A tryptophan in a surface loop, with lysines close by, is the most distinctive residue of this site on a reverse transcriptase-like protein. Elsewhere the site offers a second tryptophan, an arginine and an acidic cluster.

Target: MSRRLIVEADGGSRGNPGIAAGGAVVIHPESGLVLTELGVYVGIATNNVAEYRGMIAGLGAAYERDPEASVHVRMDSKLVVEQMSGRWKVKHPDMQVLAREAMTLIAGRDVTFEWVPRSSNSRADAAANESMDSRQSFRRDLDGGRA

Starting binder, a 75-residue minibinder: QDFPPDQLLSDEEVYQAMERLRADLKAGRITPAQAEARFEAILARFEGGVPRGSKLFWDFYDFFQYLLDDFLDSQ

Here is the predicted structure of the unmutated complex.
Amino acid sequence: MSRRLIVEADGGSRGNPGIAAGGAVVIHPESGLVLTELGVYVGIATNNVAEYRGMIAGLGAAYERDPEASVHVRMDSKLVVEQMSGRWKVKHPDMQVLAREAMTLIAGRDVTFEWVPRSSNSRADAAANESMDSRQSFRRDLDGGRA
Amino acid sequence: QDFPPDQLLSDEEVYQAMERLRADLKAGRITPAQAEARFEAILARFEGGVPRGSKLFWDFYDFFQYLLDDFLDSQ
Repeated sequence: MSRRLIVEADGGSRGNPGIAAGGAVVIHPESGLVLTELGVYVGIATNNVAEYRGMIAGLGAAYERDPEASVHVRMDSKLVVEQMSGRWKVKHPDMQVLAREAMTLIAGRDVTFEWVPRSSNSRADAAANESMDSRQSFRRDLDGGRA
Repeated sequence: QDFPPDQLLSDEEVYQAMERLRADLKAGRITPAQAEARFEAILARFEGGVPRGSKLFWDFYDFFQYLLDDFLDSQ
């Protein structure tokens, strides 16, 4: 039986471009427990690059836990959600590369994307900010790494 | 404007207002310059404010820029 996981993802840039990082959390939907917390330091990049990197890292962590998972992705970027849902084209070359990476990762898998307001995405936002502040990527498994 | 002029807007309402801005732009009811002015007016009404240079500002700005670029490409 496939397992359901939630990924909350975010990214930020202190500039645009500027110091940038993605952030993500992997959540067990039944219990609401945060299983994994991730920060992905990107260096100097745009806000959108950071958001895609956070999303890709969160998806990667979810599939590491369960390669057969059904994943629901929550993000507060309407642009990224529309693009990953296939409703909007990805026009910028830098974003086309990242969108292709994400689509390759999820190919043949059950993934859905939902826009959420910023107030409902605070954990992913905090992870991105932590990575920008430290200028380092990090990963914390909050359940001891259990699937 | 899609909402009463004195109403502060939530995140969702800002995006709804921008979707309607997109529709007006595509229908020829407003120009690109008018769309830019409406975008600024929409941001000014967000509850809690939108500091220039913040992540929130860039999320809204990037969304608006996509709408504008998509319109211009279709001309």

The binder's helix 3 runs from the target's acidic D10, E51 and D76 to its loop residues W88, K89 and K91, while helix 1 meets target W115 and R118. All structures here are models, and their effects on binding are estimates that no experiment has tested. Each design mutates the template, meaning the best binder so far. Mutated residues always belong to the binder, and their contact partners to the target.

## Design 1

What follows from D59M and Y66F in helix 3? D59 hydrogen-bonds to target N47, near E51 and D76. Y66 lies against L79, W88 and K91 and hydrogen-bonds to the K89 backbone.

Prediction: Affinity decreases, and no reliable complex emerges. Both mutations remove hydrogen-bonding groups, so either could be responsible.

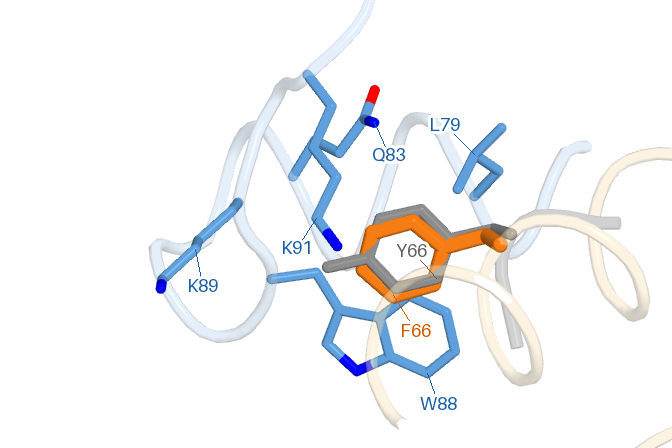
Y66F near target L79, W88, K89 and K91, with the old side chain gray, the new one orange and target residues blue. Throughout, dashed lines are the polar contacts of just the one model drawn; some don't hold up in repeat predictions, and the text doesn't count them.

## Design 2

How do two tryptophans, D59W and L67W, fare? In helix 3, D59 bonds to target N47 and L67 rests on W88.

Prediction: Affinity decreases sharply. The binder's placement is uncertain, though the bulky rings may crowd the interface.

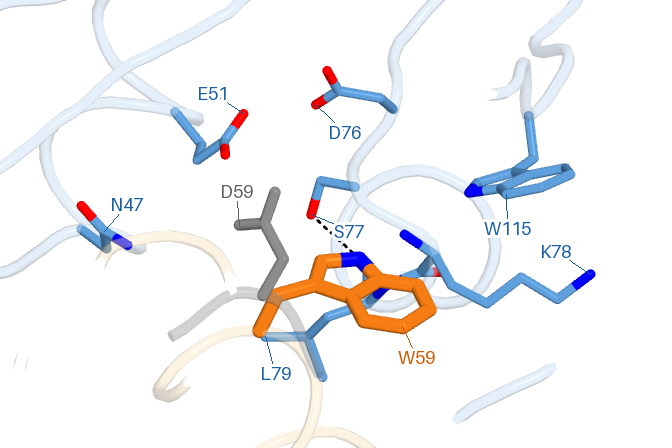
D59W near target N47, E51 and D76.

## Design 3

What about F63Y and D69E in helix 3? F63 contacts target K78, L79 and W88, while D69 only grazes K91.

Prediction: Affinity increases, making this the template. Y63 keeps K78 and W88 but leaves L79, and E69 stays peripheral. A ring with a polar tip may suit this partly polar patch, although the contacts show no clear gain.

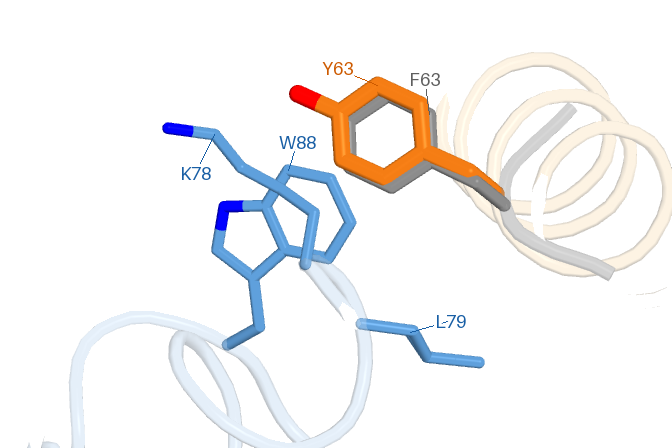
F63Y beside target K78, L79 and W88.

## Design 4

What do Y66V and D73Q do? Y66 spans target L79 and the W88 loop, and D73, further along helix 3, forms a salt bridge with K91.

Prediction: A decrease in affinity. V66 retains L79 and W88 but loses K91 and the K89 hydrogen bond, while neutral Q73 hardly reaches K91. A looser hold on the loop is the likely cost.

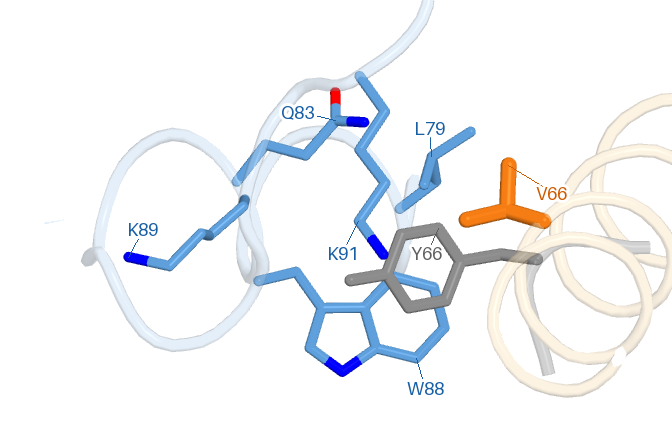
Y66V beside target L79, W88, K89 and K91.

## Design 5

How does the binder respond to E12Q and D70V? E12 in helix 1 leans on target W115, and D70 in helix 3 pairs with K91.

Prediction: Affinity decreases steeply, with no dependable pose. Valine cannot pair with lysine, but the loss of charge at position 12 may matter too.

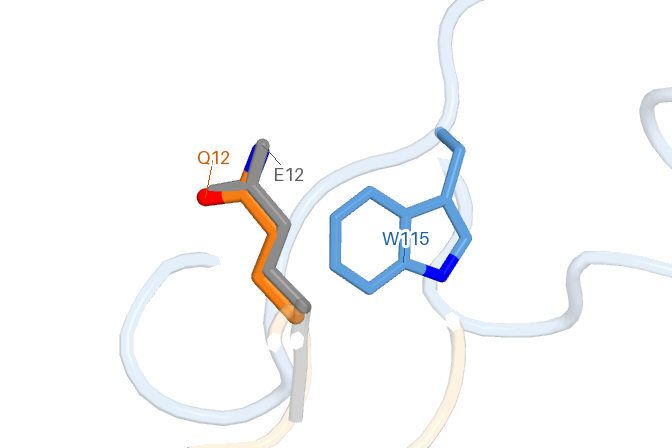
E12Q beside target W115.

## Design 6

What happens with the serines D59S and E69S? In this template D59 bonds to target N47 and also forms a salt bridge with R118. E69 skims K91.

Prediction: Affinity decreases. S69 remains marginal, and S59 loses both polar links, which may outweigh any relief from repulsion by target E51 and D76.

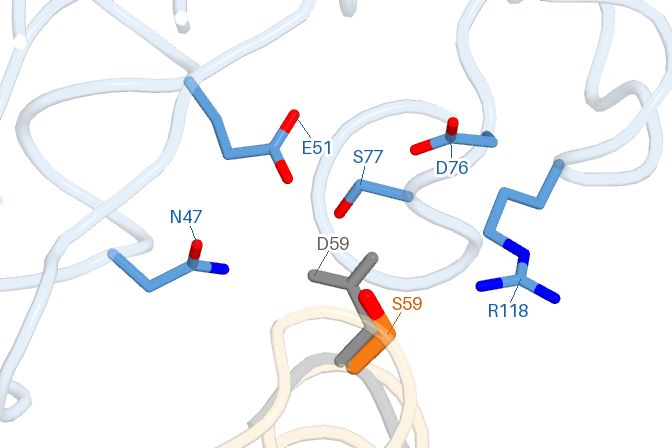
D59S near target N47, E51, D76 and R118.

## Design 7

Where do E19H and L67Y lead? E19 in helix 1 brushes target W88, and L67 sits against it.

Prediction: To a large decrease in affinity and an unresolved binding mode. As in design 2, an aromatic at 67 may be too big, though neither design tests it alone.

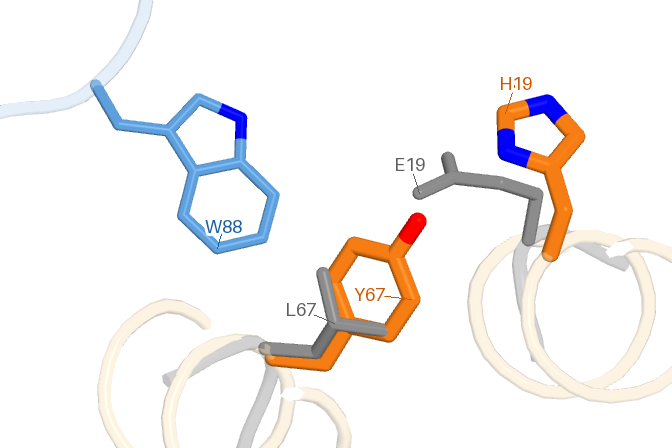
L67Y and E19H around target W88.

## Design 8

What is the effect of D62A and D73F in helix 3? D62 hydrogen-bonds to target N48, and D73 pairs with K91.

Prediction: Affinity decreases greatly. A62 just brushes N48 and L79, F73 finds no lasting partner, and binder Y66 slips off K91. Polar links seem to be lost without compensating packing.

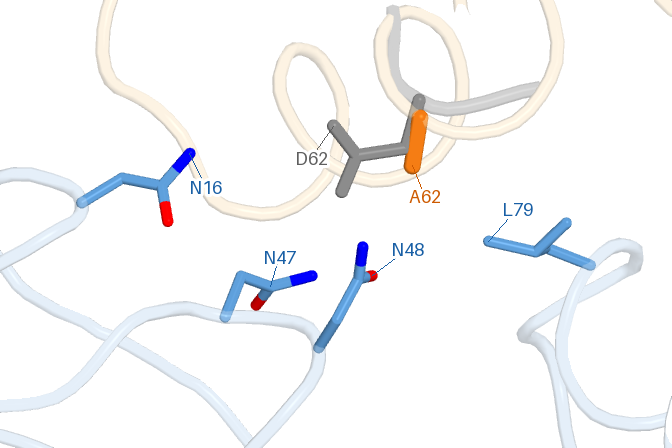
D62A near target N47, N48 and L79.

## Design 9

How do L56Y, Y63E and D70Q combine? Along helix 3, L56 touches target R118, Y63 contacts K78 and W88, and D70 pairs with K91.

Prediction: A marked decrease in affinity, without a trustworthy pose. Replacing the ring beside W88 with a charge is one plausible cause among the three.

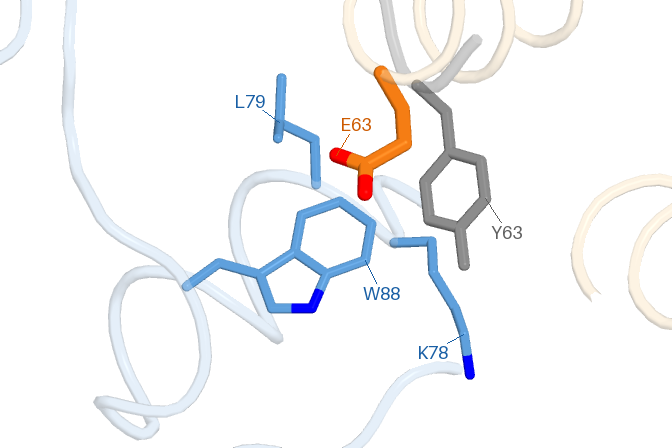
Y63E overlaid on the template's pose, beside target K78, L79 and W88.

## Design 10

What comes of K55P and Y66P? K55 forms salt bridges with target D10, E51 and D76, and Y66 holds the W88 loop.

Prediction: Affinity decreases sharply, and the pose is uncertain. Proline lacks a backbone NH and probably disrupts helix 3, besides removing these side-chain contacts.

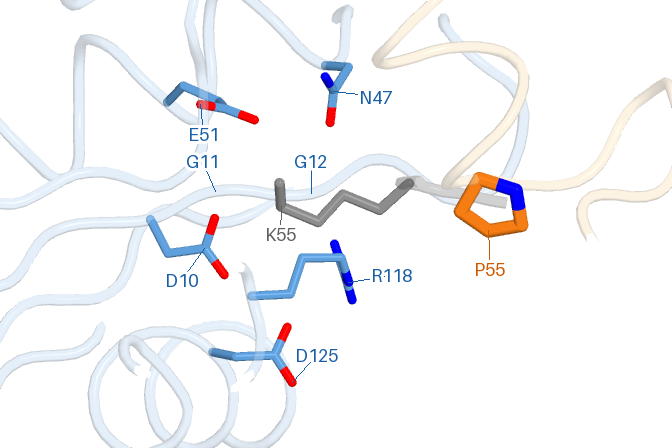
K55P overlaid on the template's pose, near target D10, E51 and R118.

## Design 11

What changes with Q7A, L56K and Y61W? L56 rests on target R118, whereas Q7 in a loop and Y61 in helix 3 have no consistent partner.

Prediction: Affinity decreases substantially. A7 and W61 stay off the target, while K56 and now binder K55 both lie against R118. Crowded positive charges may be the problem, though effects on the binder's fold are also possible.

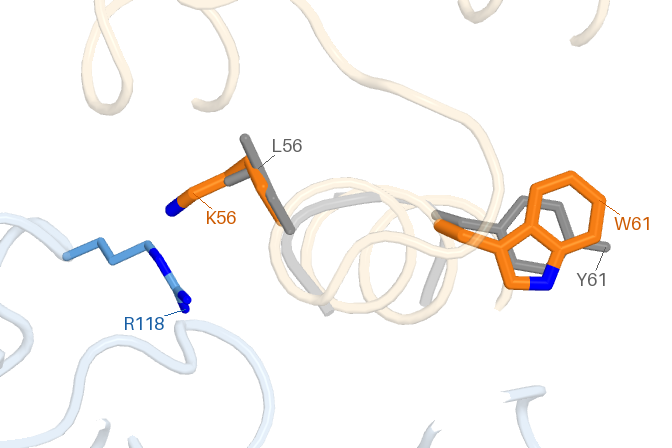
L56K and Y61W, with target R118.

## Design 12

How do E19D, D59E and D73L perform? E19 grazes target W88, D59 links to N47 and R118, and D73 pairs with K91.

Prediction: Affinity shows a large decrease. D19 loses contact, and L73 touches K91 without pairing charges. E59 gives up its links and sits near acidic D10, E51 and D76, suggesting repulsion. Binder D11 also loses its hydrogen bond to the R118 backbone, and Y66 leaves K91.

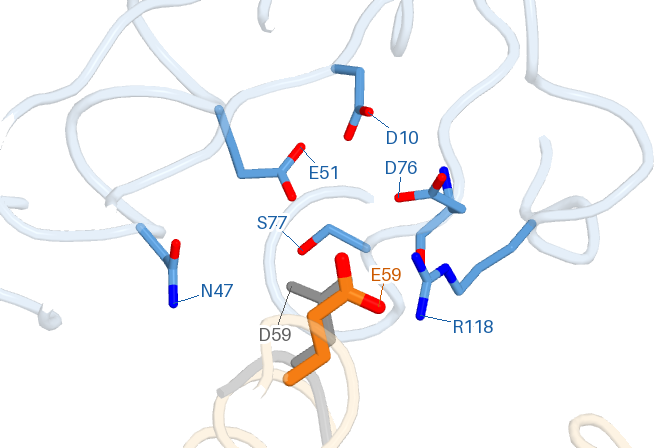
E59 replacing D59 near target D10, E51, D76 and R118.

## Design 13

What results from R22L, Y66Q and D70E? R22 in helix 1 lightly touches target W88, Y66 spans L79 and the W88 loop, and D70 pairs with K91.

Prediction: Affinity decreases. Q66 preserves L79, W88 and the K89 hydrogen bond, but not K91. E70 loses the salt bridge and L22 has no stable contact, so weaker engagement of the loop may contribute.

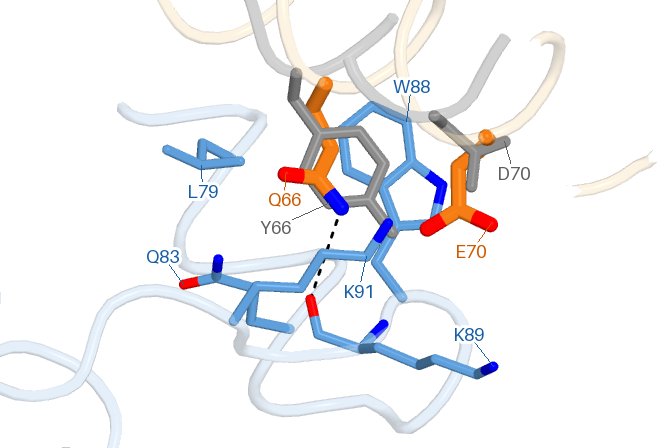
Y66Q and D70E near target W88, K89 and K91.

## Design 14

What do D11E and L67V bring? D11 in helix 1 contacts target W115 and P117 and hydrogen-bonds to the R118 backbone. L67 lies on W88.

Prediction: An increase in affinity, and both mutations join the template. E11 keeps the old contacts and adds a salt bridge to R118, plausibly through its longer reach. V67 still meets W88, and binder R22 settles against that ring, although W58 and D59 let go of target N47. Either mutation could drive the gain.

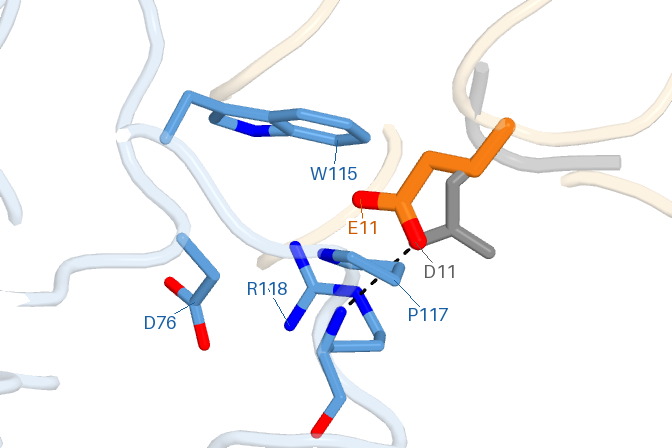
D11E beside target W115, P117 and R118.

## Design 15

How do R22L and Y66Q fare on this template? R22 now rests on target W88, and Y66 contacts L79, W88, K89 and K91.

Prediction: Affinity decreases steeply. L22 loses W88, and Q66 keeps its K89 bond but loses K91. A new salt bridge from binder E19 to target K78 apparently fails to make up for this.

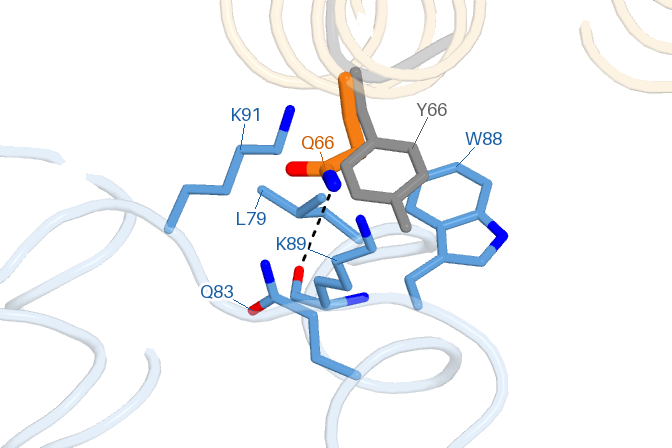
Y66Q beside target L79, W88, K89 and K91.

## Design 16

What if R22L and Y66Q come with L72R? R22 and Y66 both contact target W88, while L72 in helix 3 has no regular partner.

Prediction: Affinity increases, and the template takes all three. L22 now meets W88, and Q66 keeps L79, W88 and the K89 bond. Binder Y63 regains L79 and hydrogen-bonds to W88, and K55 reaches N47, while the D59–R118 and D70–K91 salt bridges disappear. Only L72R separates this from design 15, yet R72 stays off the target. It may act indirectly, by shifting how the helices sit.

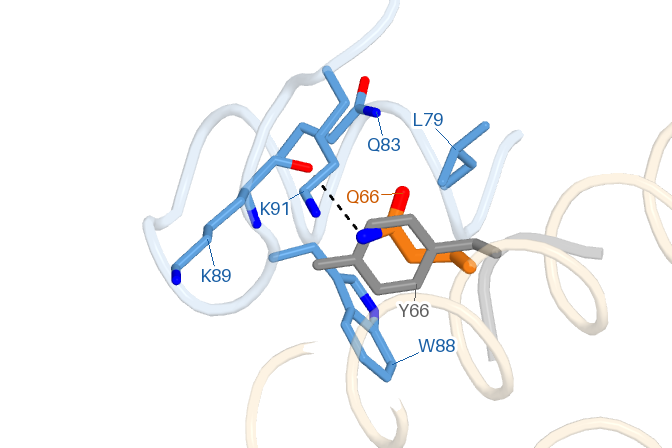
Y66Q with target L79, W88, K89 and K91.

## Design 17

What follows from E19D and A23V in helix 1? E19 skims target K78, and A23 makes no lasting contact.

Prediction: Affinity is essentially unchanged, and the template stays. D19 grazes W88 and V23 remains off the target, so both positions appear peripheral.

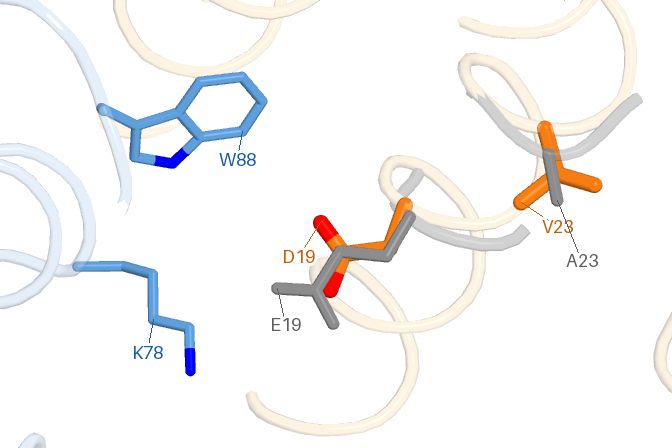
E19D and A23V near target K78 and W88.

## Design 18

How do E11R, E12I and K55R affect binding? E11 pairs with target R118, E12 leans on W115, and K55 engages the acidic cluster.

Prediction: Affinity decreases greatly, with no reliable pose. R11 could repel R118, but the other two mutations may share the responsibility.

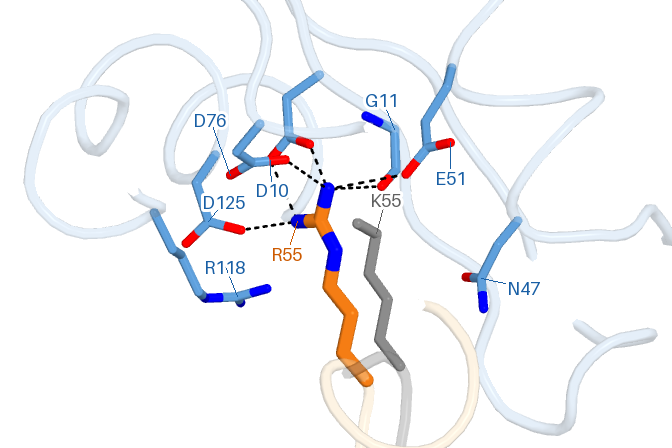
K55R near target D10, E51 and D76.

## What the target favors

Design 16 is the best overall, with a confidently modeled interface and far higher predicted affinity than the start. It carries D11E, R22L, F63Y, Y66Q, L67V, D69E and L72R.

Final binder: QDFPPDQLLSEEEVYQAMERLLADLKAGRITPAQAEARFEAILARFEGGVPRGSKLFWDFYDYFQQVLEDFRDSQ

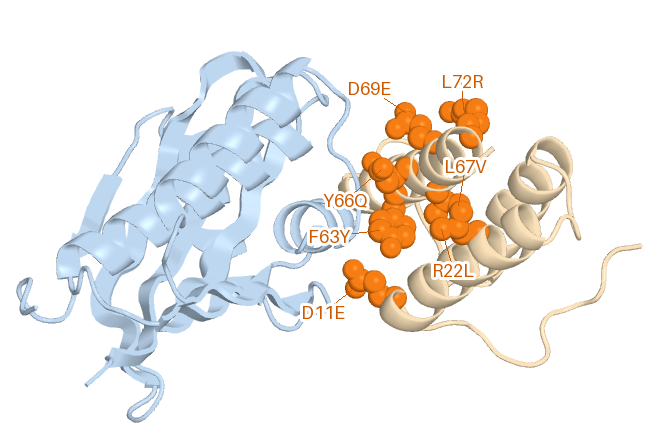
The final complex, with the target pale blue, the binder pale orange and side chains that differ from the start as orange spheres.

The predictions favor surrounding target W88 with an aromatic at binder position 63, modest aliphatic residues at 22 and 67, and a side chain at 66 that hydrogen-bonds to the K89 backbone. The L22 and Q66 pair is favored only alongside R72.

Around this patch, the models favor complementary polar groups: binder E11 for target R118, K55 for the acidic cluster, D62 for N48 and D73 for K91. Binder E12 and Y15 cover target W115, L56 meets R118 and W58 meets N16. Every design replacing D59 or D70 fares worse, although the final model lacks their earlier salt bridges.

Since the mutations come in groups, the cautions are tentative. The predictions argue against aromatics at 67, prolines in helix 3, positive charges at 11 or 56 beside target R118, and giving up the aspartates at 62 and 73.